# Edits to a minibinder against biotin synthase

This site on the radical SAM core domain of Neorickettsia sennetsu biotin synthase posed a mixed chemical problem: strand edges needing backbone hydrogen bonds lay beside hydrophobic helix surfaces bordered by charged residues. All structures and outcomes described here were computed, not measured.

Target: NEVQLAMLLSVKTGGCPENCSYCPQSAHYDTGLRKEPVMHVEKVLEAAKRAVELGATRFCIGAAWRGPRGKDLDIVCEMISRIKKLGLETCASLGLLSYEQAVSLKAAGLDFYNHNIDTSQEYYSKIITTRRFSDRIETLENVAKAGLKICSGGILGMGESNEDRIKMLVELSHLSFPPESIPINKLIPIPGTPLAEKNAVDPLDFVRIIALARIMFPK

Starting 64-residue binder: RPRLPIDIHPSPGNDPDLPPGEVEVVTPDFVDEDGRPVATVEVRYERDPDGILMVLVKRTRHRR

In silico complex, binder last:
Amino acid sequence: NEVQLAMLLSVKTGGCPENCSYCPQSAHYDTGLRKEPVMHVEKVLEAAKRAVELGATRFCIGAAWRGPRGKDLDIVCEMISRIKKLGLETCASLGLLSYEQAVSLKAAGLDFYNHNIDTSQEYYSKIITTRRFSDRIETLENVAKAGLKICSGGILGMGESNEDRIKMLVELSHLSFPPESIPINKLIPIPGTPLAEKNAVDPLDFVRIIALARIMFPK
Amino acid sequence: RPRLPIDIHPSPGNDPDLPPGEVEVVTPDFVDEDGRPVATVEVRYERDPDGILMVLVKRTRHRR
Repeated sequence: NEVQLAMLLSVKTGGCPENCSYCPQSAHYDTGLRKEPVMHVEKVLEAAKRAVELGATRFCIGAAWRGPRGKDLDIVCEMISRIKKLGLETCASLGLLSYEQAVSLKAAGLDFYNHNIDTSQEYYSKIITTRRFSDRIETLENVAKAGLKICSGGILGMGESNEDRIKMLVELSHLSFPPESIPINKLIPIPGTPLAEKNAVDPLDFVRIIALARIMFPK
Repeated sequence: RPRLPIDIHPSPGNDPDLPPGEVEVVTPDFVDEDGRPVATVEVRYERDPDGILMVLVKRTRHRR
């Protein structure tokens, strides 16, 4: 067995301008989350030091925005650099990135980028209308070209068919660089979001999708 | 071309209602056709004195 211990920290919470139907961070829904400013670098460093004390080997930061703008990229690059100097693997989920932004993050010491495609291209617009499926693919290609390792996967149980689930895996298999990892989640219905009342995924369907993924990505 | 294992795993749950310090196994259904675990994720939440939420995630990938 392989074991990984990681610490996750949201450095910008709430008020995201995207309308992802599953997401409590969206400004489009009333989920009880408050909009907060970007966290100061010193506070992030305190959390990263705590992660080291707890034995974590990876520290991941996320931001509830469409993508970093202006000084936000510089601030995050400073966070990454400081975290990296503690000896931690660095991971981020910052929304959409240009190639130039990905290069800056790589230069600052970023190792991994998390960016899900969520579902198939065909079903995507049922879930998210504030960004396109192609925007997600473009970001994945941009970060991979910049030398970042990618983590990309999706969410099951959002109303999509089993065919959509298979197509999602096919989309991931067509990426120019193989993902380092493929997270596959079940939807957690969150009160206040459009998907709050979705039914659970059939457990047999879930197992079948995992089995197919293991066949398609056989390492 | 170097081979790297592609890690197929559940992502950690994002459940804001879990109490700090509680460990949750979020992947009881992440199993093979014989019911053996493929991967497990355990999530623990911790708040600092300023109320900042930190999420500690332990992921175990089980051998195929």

Initially, the binder's first strand paired with target E180–I184 and its fourth with target E2–L8. Each candidate was made from, and compared with, the best design so far. Residues are the binder's unless marked as the target's.

(1) H9→R + R63→D. H9 hydrogen-bonded to target S181 and paired with target I182 and I184; the R63 backbone bonded to target N1. The edits were predicted to weaken binding. No reliable pose emerged, leaving the cause unresolved.

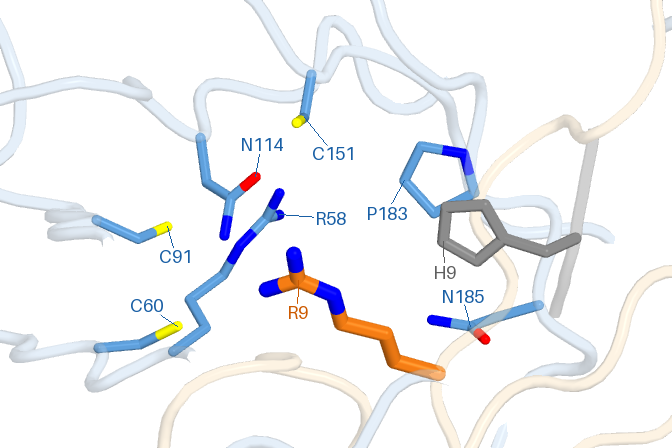
H9→R near target N114, P183 and N185, with the old side chain gray, the new one orange and target residues blue. These views use one predicted model apiece and draw its polar contacts as dashes; the text goes by what most predictions agree on, which may be fewer bonds.

(2) L4→Y + I8→M + H9→I + T60→L. L4 grazed target K219, I8 lay against target I184, A213 and R214, H9 bonded to target S181, and T60 touched target N1. The predicted call was far worse. The binder could not be placed with confidence, and no single edit could be blamed.

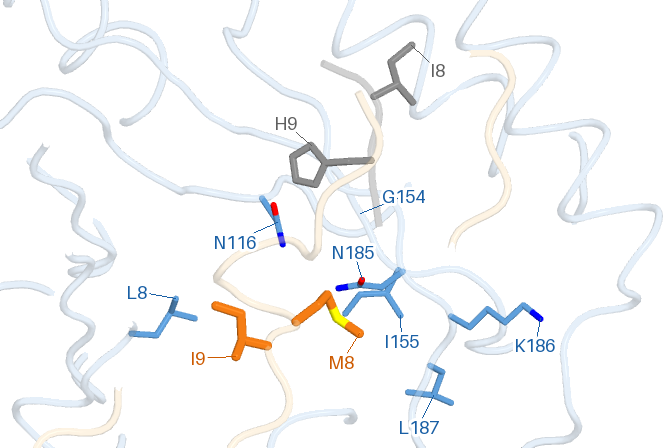
I8→M + H9→I near target I155, N185, K186 and L187.

(3) I6→R + G13→S + D29→H + R59→L. I6 rested on target I182 and F217, G13 brushed target I188, D29 formed a salt bridge with target K186, and R59 bonded to target Q4. The computed outcome was negative for binding. The pose was uncertain; placing a charge against hydrophobic residues may have contributed.

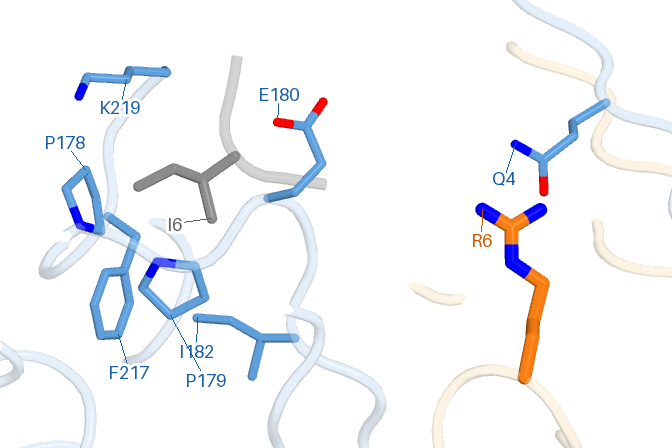
I6→R near target I182, F217 and K219.

(4) H9→R + P28→E. H9 lay against target S181 and P183, while P28 had no lasting contact. The pair improved predicted binding and was carried forward. In a shifted pose, E28 formed a salt bridge with target K186, R9 made only glancing contacts, and D7 took over backbone pairing with target I184. The new charge pair plausibly helped, although neither edit was isolated.

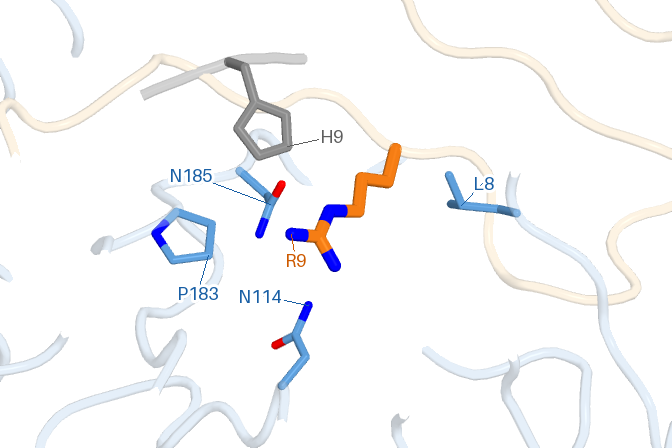
H9→R with target L8, N114, P183 and N185.

(5) D7→E. D7 touched target P183 and paired with target I184. The predicted call was no real difference, and the edit was not kept. The longer E7 held no stable contact, while R63 regained its bond to target N1, perhaps in compensation.

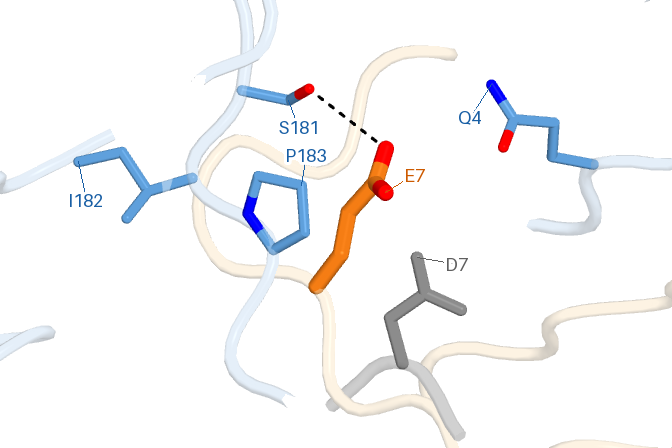
D7→E near target S181, I182 and P183.

(6) S11→Y + V25→I. Neither original residue, in the first and second strands respectively, engaged the target steadily. The computed outcome was about flat, and the candidate was set aside. Neither replacement found a lasting partner in this pose, which probably explained the result.

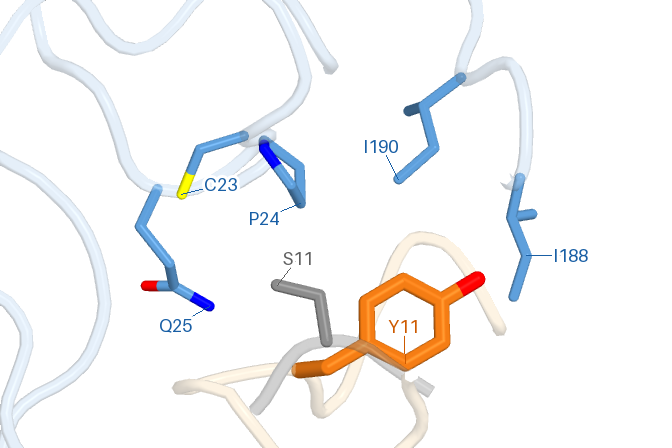
S11→Y near target P24, I188 and I190.

(7) D7→N + V55→E. The backbones of D7 and V55 paired with target I184 and L8, respectively. The edits weakened modelled binding. N7 still touched target P183 but lost its pairing, whereas E55 kept its own. Either the lost bond or a carboxylate near the target's leucine could have been responsible.

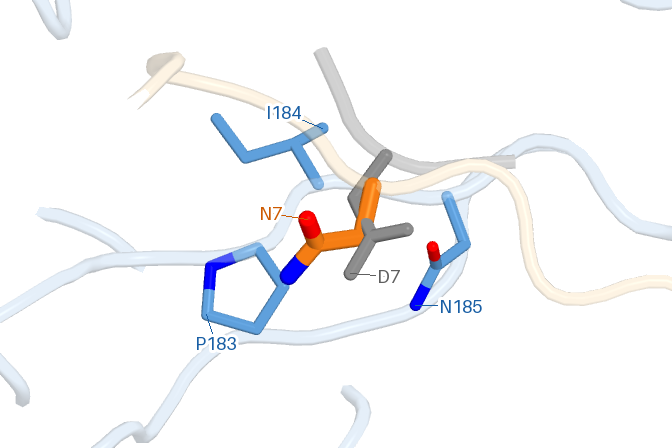
D7→N with target P183, I184 and N185.

(8) V38→Q + R61→W. V38 skimmed target R214; R61 made backbone and ionic bonds with target E2. The prediction was essentially no difference, so neither edit was retained. Q38 lay against target R214, and W61 kept the backbone bond while covering target E2 and Q4. Added packing may have offset the lost salt bridge.

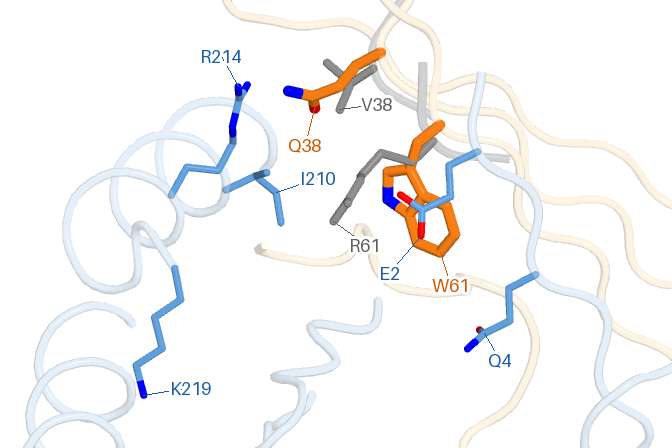
V38→Q + R61→W with target E2, Q4 and R214.

(9) V31→L + V57→E. V31 lightly touched target V207, while V57 paired with target A6 and rested on target L8. The computed outcome was strongly negative. No dependable pose remained. Exchanging a strand-favoring valine for a charge at a hydrophobic contact seemed the likelier cause, but was not tested alone.

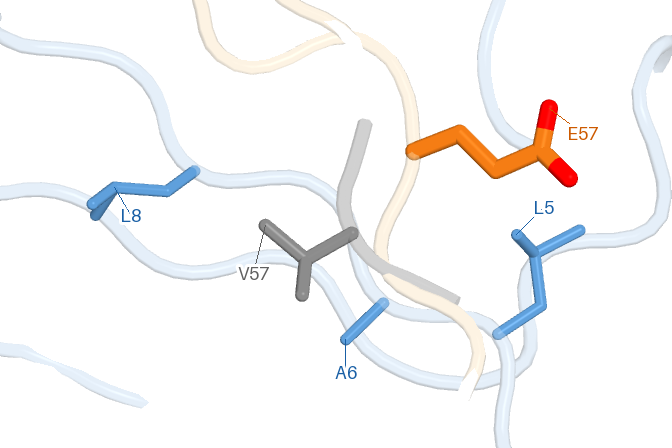
V57→E near target L5, A6 and L8.

(10) I6→Y + R44→M. I6 now grazed target I184 and I210; R44 touched target L54, close to the like charge of target R50. The pair was predicted to weaken binding. Y6 met target R214, M44 disengaged, and D7 lost its pairing with target I184. These losses may have outweighed any relief of repulsion.

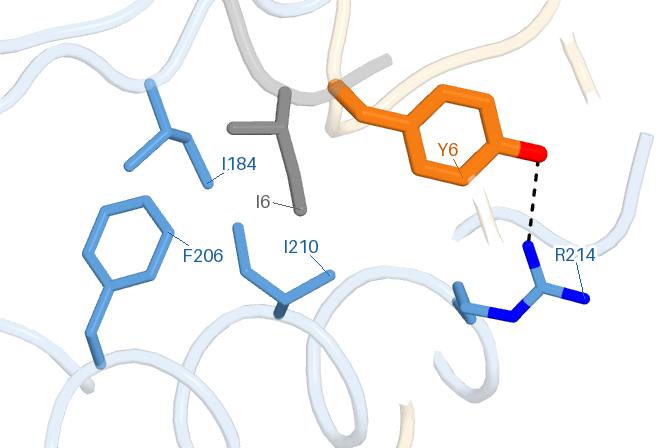
I6→Y near target I184, I210 and R214.

(11) L4→I + P5→R + D7→E + V55→T. L4 contacted target I182, A213 and F217, P5 brushed target S181 and I182, and D7 and V55 paired with target I184 and L8. The predicted call was better, and all four were kept. I4 additionally reached target I210 and R214, and T55 preserved its pairing. R5 paired with target I182 and I184, and E7 with target I184 and K186. Proline lacks an amide hydrogen, so its removal plausibly let the strand pairing extend.

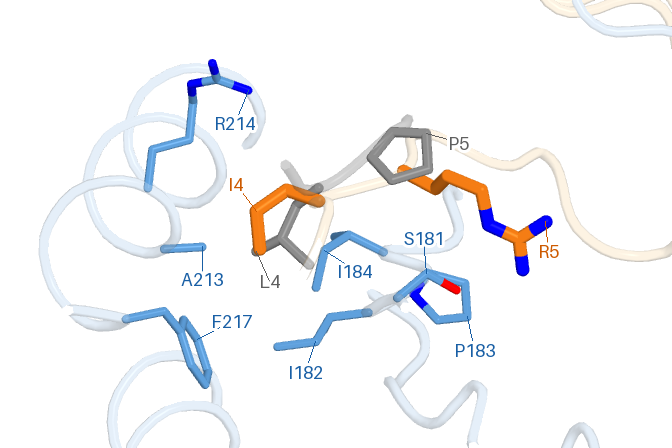
L4→I + P5→R with target I182, I184, A213 and F217.

(12) L53→Y. L53, in the fourth strand, made marginal contact with target L8 and L9. Against the best design so far, the computed outcome was negative. Y53 only skimmed target L9 and S10, and R63 lost its bond to target N1. These small changes did not clearly explain the decline.

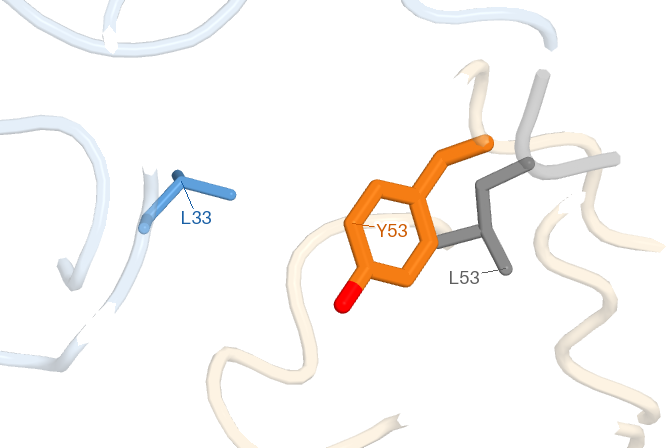
L53→Y near target L33.

(13) R5→Y. R5 paired with target I182 and I184 and sat near the like charge of target R58. The edit had little effect on predicted binding and was not adopted. Y5 kept the pairing, bonded to target Q4 and covered target S181 and P183. The backbone therefore seemed to matter more here than the side chain.

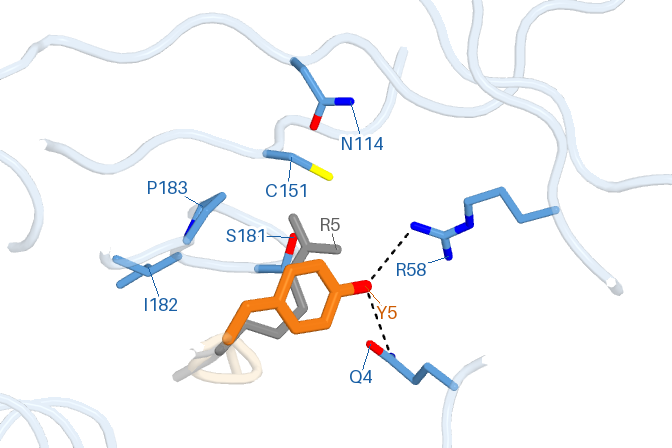
R5→Y with target Q4, R58, S181 and P183.

(14) D50→Q + M54→V. Loop residue D50 formed a salt bridge with target K43, and M54 spanned target M7, A47 and R50. The modelled call was worse. Q50 lost the bridge, and the shorter V54 reached only target M7. Either loss could have loosened the hold on the target helix.

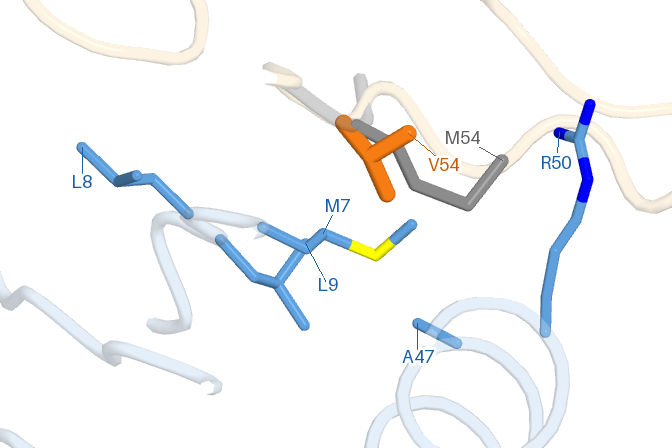
M54→V with target M7, A47 and R50.

(15) P10→L. P10, in the first strand, scarcely reached target I188. The computed outcome was positive for binding, and the edit was carried forward. L10 packed against target K186 and I188, while I8 gained target I210. Leucine probably supplied both more hydrophobic surface and a backbone better suited to a strand.

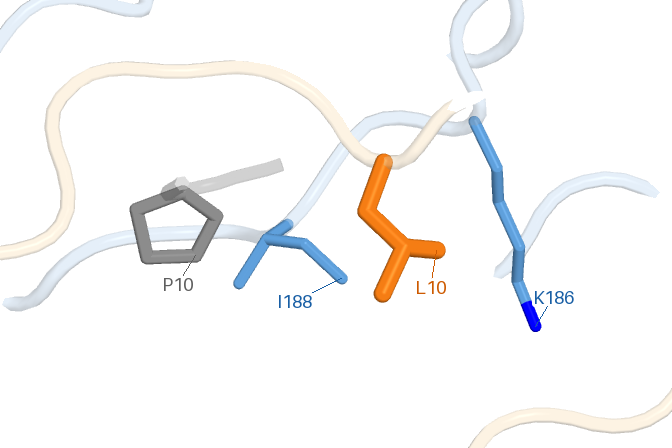
P10→L with target K186 and I188.

(16) S11→Y + G13→M. S11 now bonded to target K186 and I188 and touched target L187; G13 grazed target I190. The edits improved predicted binding and were kept. Y11 lay against target Y22, I155 and N185 and paired with target K186 and I188, while M13 reached target L8. Unlike in candidate 6, position 11 was already engaged, which may have let the ring contribute, although the gain could also have come from M13.

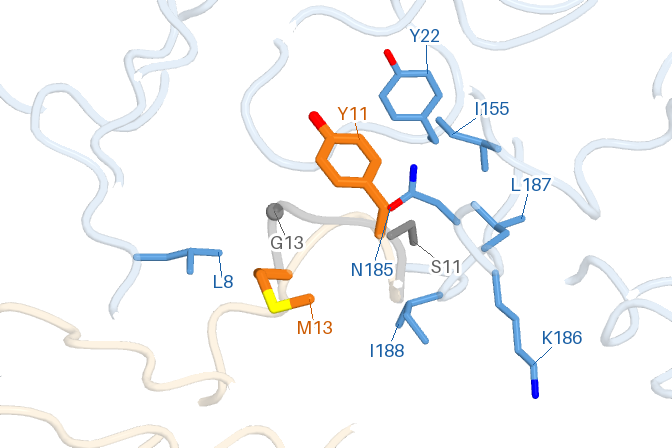
S11→Y + G13→M with target L8, Y22, I155 and N185.

(17) R59→T + H62→Y. R59 paired with target Q4, and H62 hydrogen-bonded to target N1. The predicted call was no appreciable difference, and the edits were dropped. T59 preserved the pairing and Y62 traded the hydrogen bond for packing, suggesting tolerance at this end.

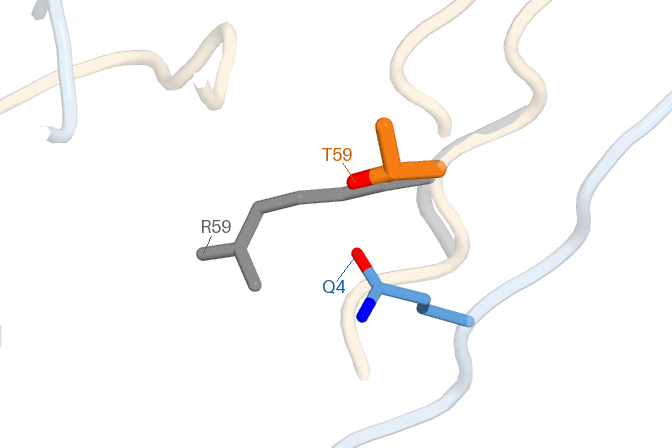
R59→T with target Q4.

Candidate 16 was the best overall and was predicted to bind far better than the start. It carried L4→I + P5→R + D7→E + H9→R + P10→L + S11→Y + G13→M + P28→E + V55→T.

Final binder: RPRIRIEIRLYPMNDPDLPPGEVEVVTEDFVDEDGRPVATVEVRYERDPDGILMTLVKRTRHRR

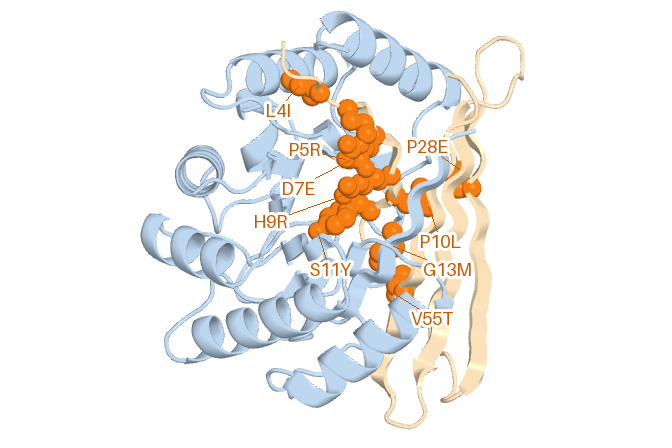
The final complex, with the target pale blue, the binder pale orange and side chains that differ from the start as orange spheres.

The predictions favored backbone pairing along both target edges: binder positions 5–11 with target E180–I188, and 55–61 with target E2–L8. The first strand fared best without proline and with hydrophobic side chains in and around it: I4 and I6 on target I182 and F217, I8 on target F206 and I210, L10 on target I188, Y11 on target Y22 and I155, and M13 on target L8. Of the retained edits, only P10→L showed a benefit on its own.

Elsewhere, the favored design placed a long nonpolar side chain at 54, nonpolar ones at 56 and 57, and acids opposite basic residues: E28 at target K186, E46 at target R50, and D48 and D50 at target K43. Position 5 accepted arginine or tyrosine, and 59, 61 and 62 tolerated substitution. The predictions disfavored tyrosine at 53 and, on the weaker evidence of combined edits, arginine or tyrosine at 6, glutamate at 55 or 57, and loss of the acid at 50 together with a shorter side chain at 54.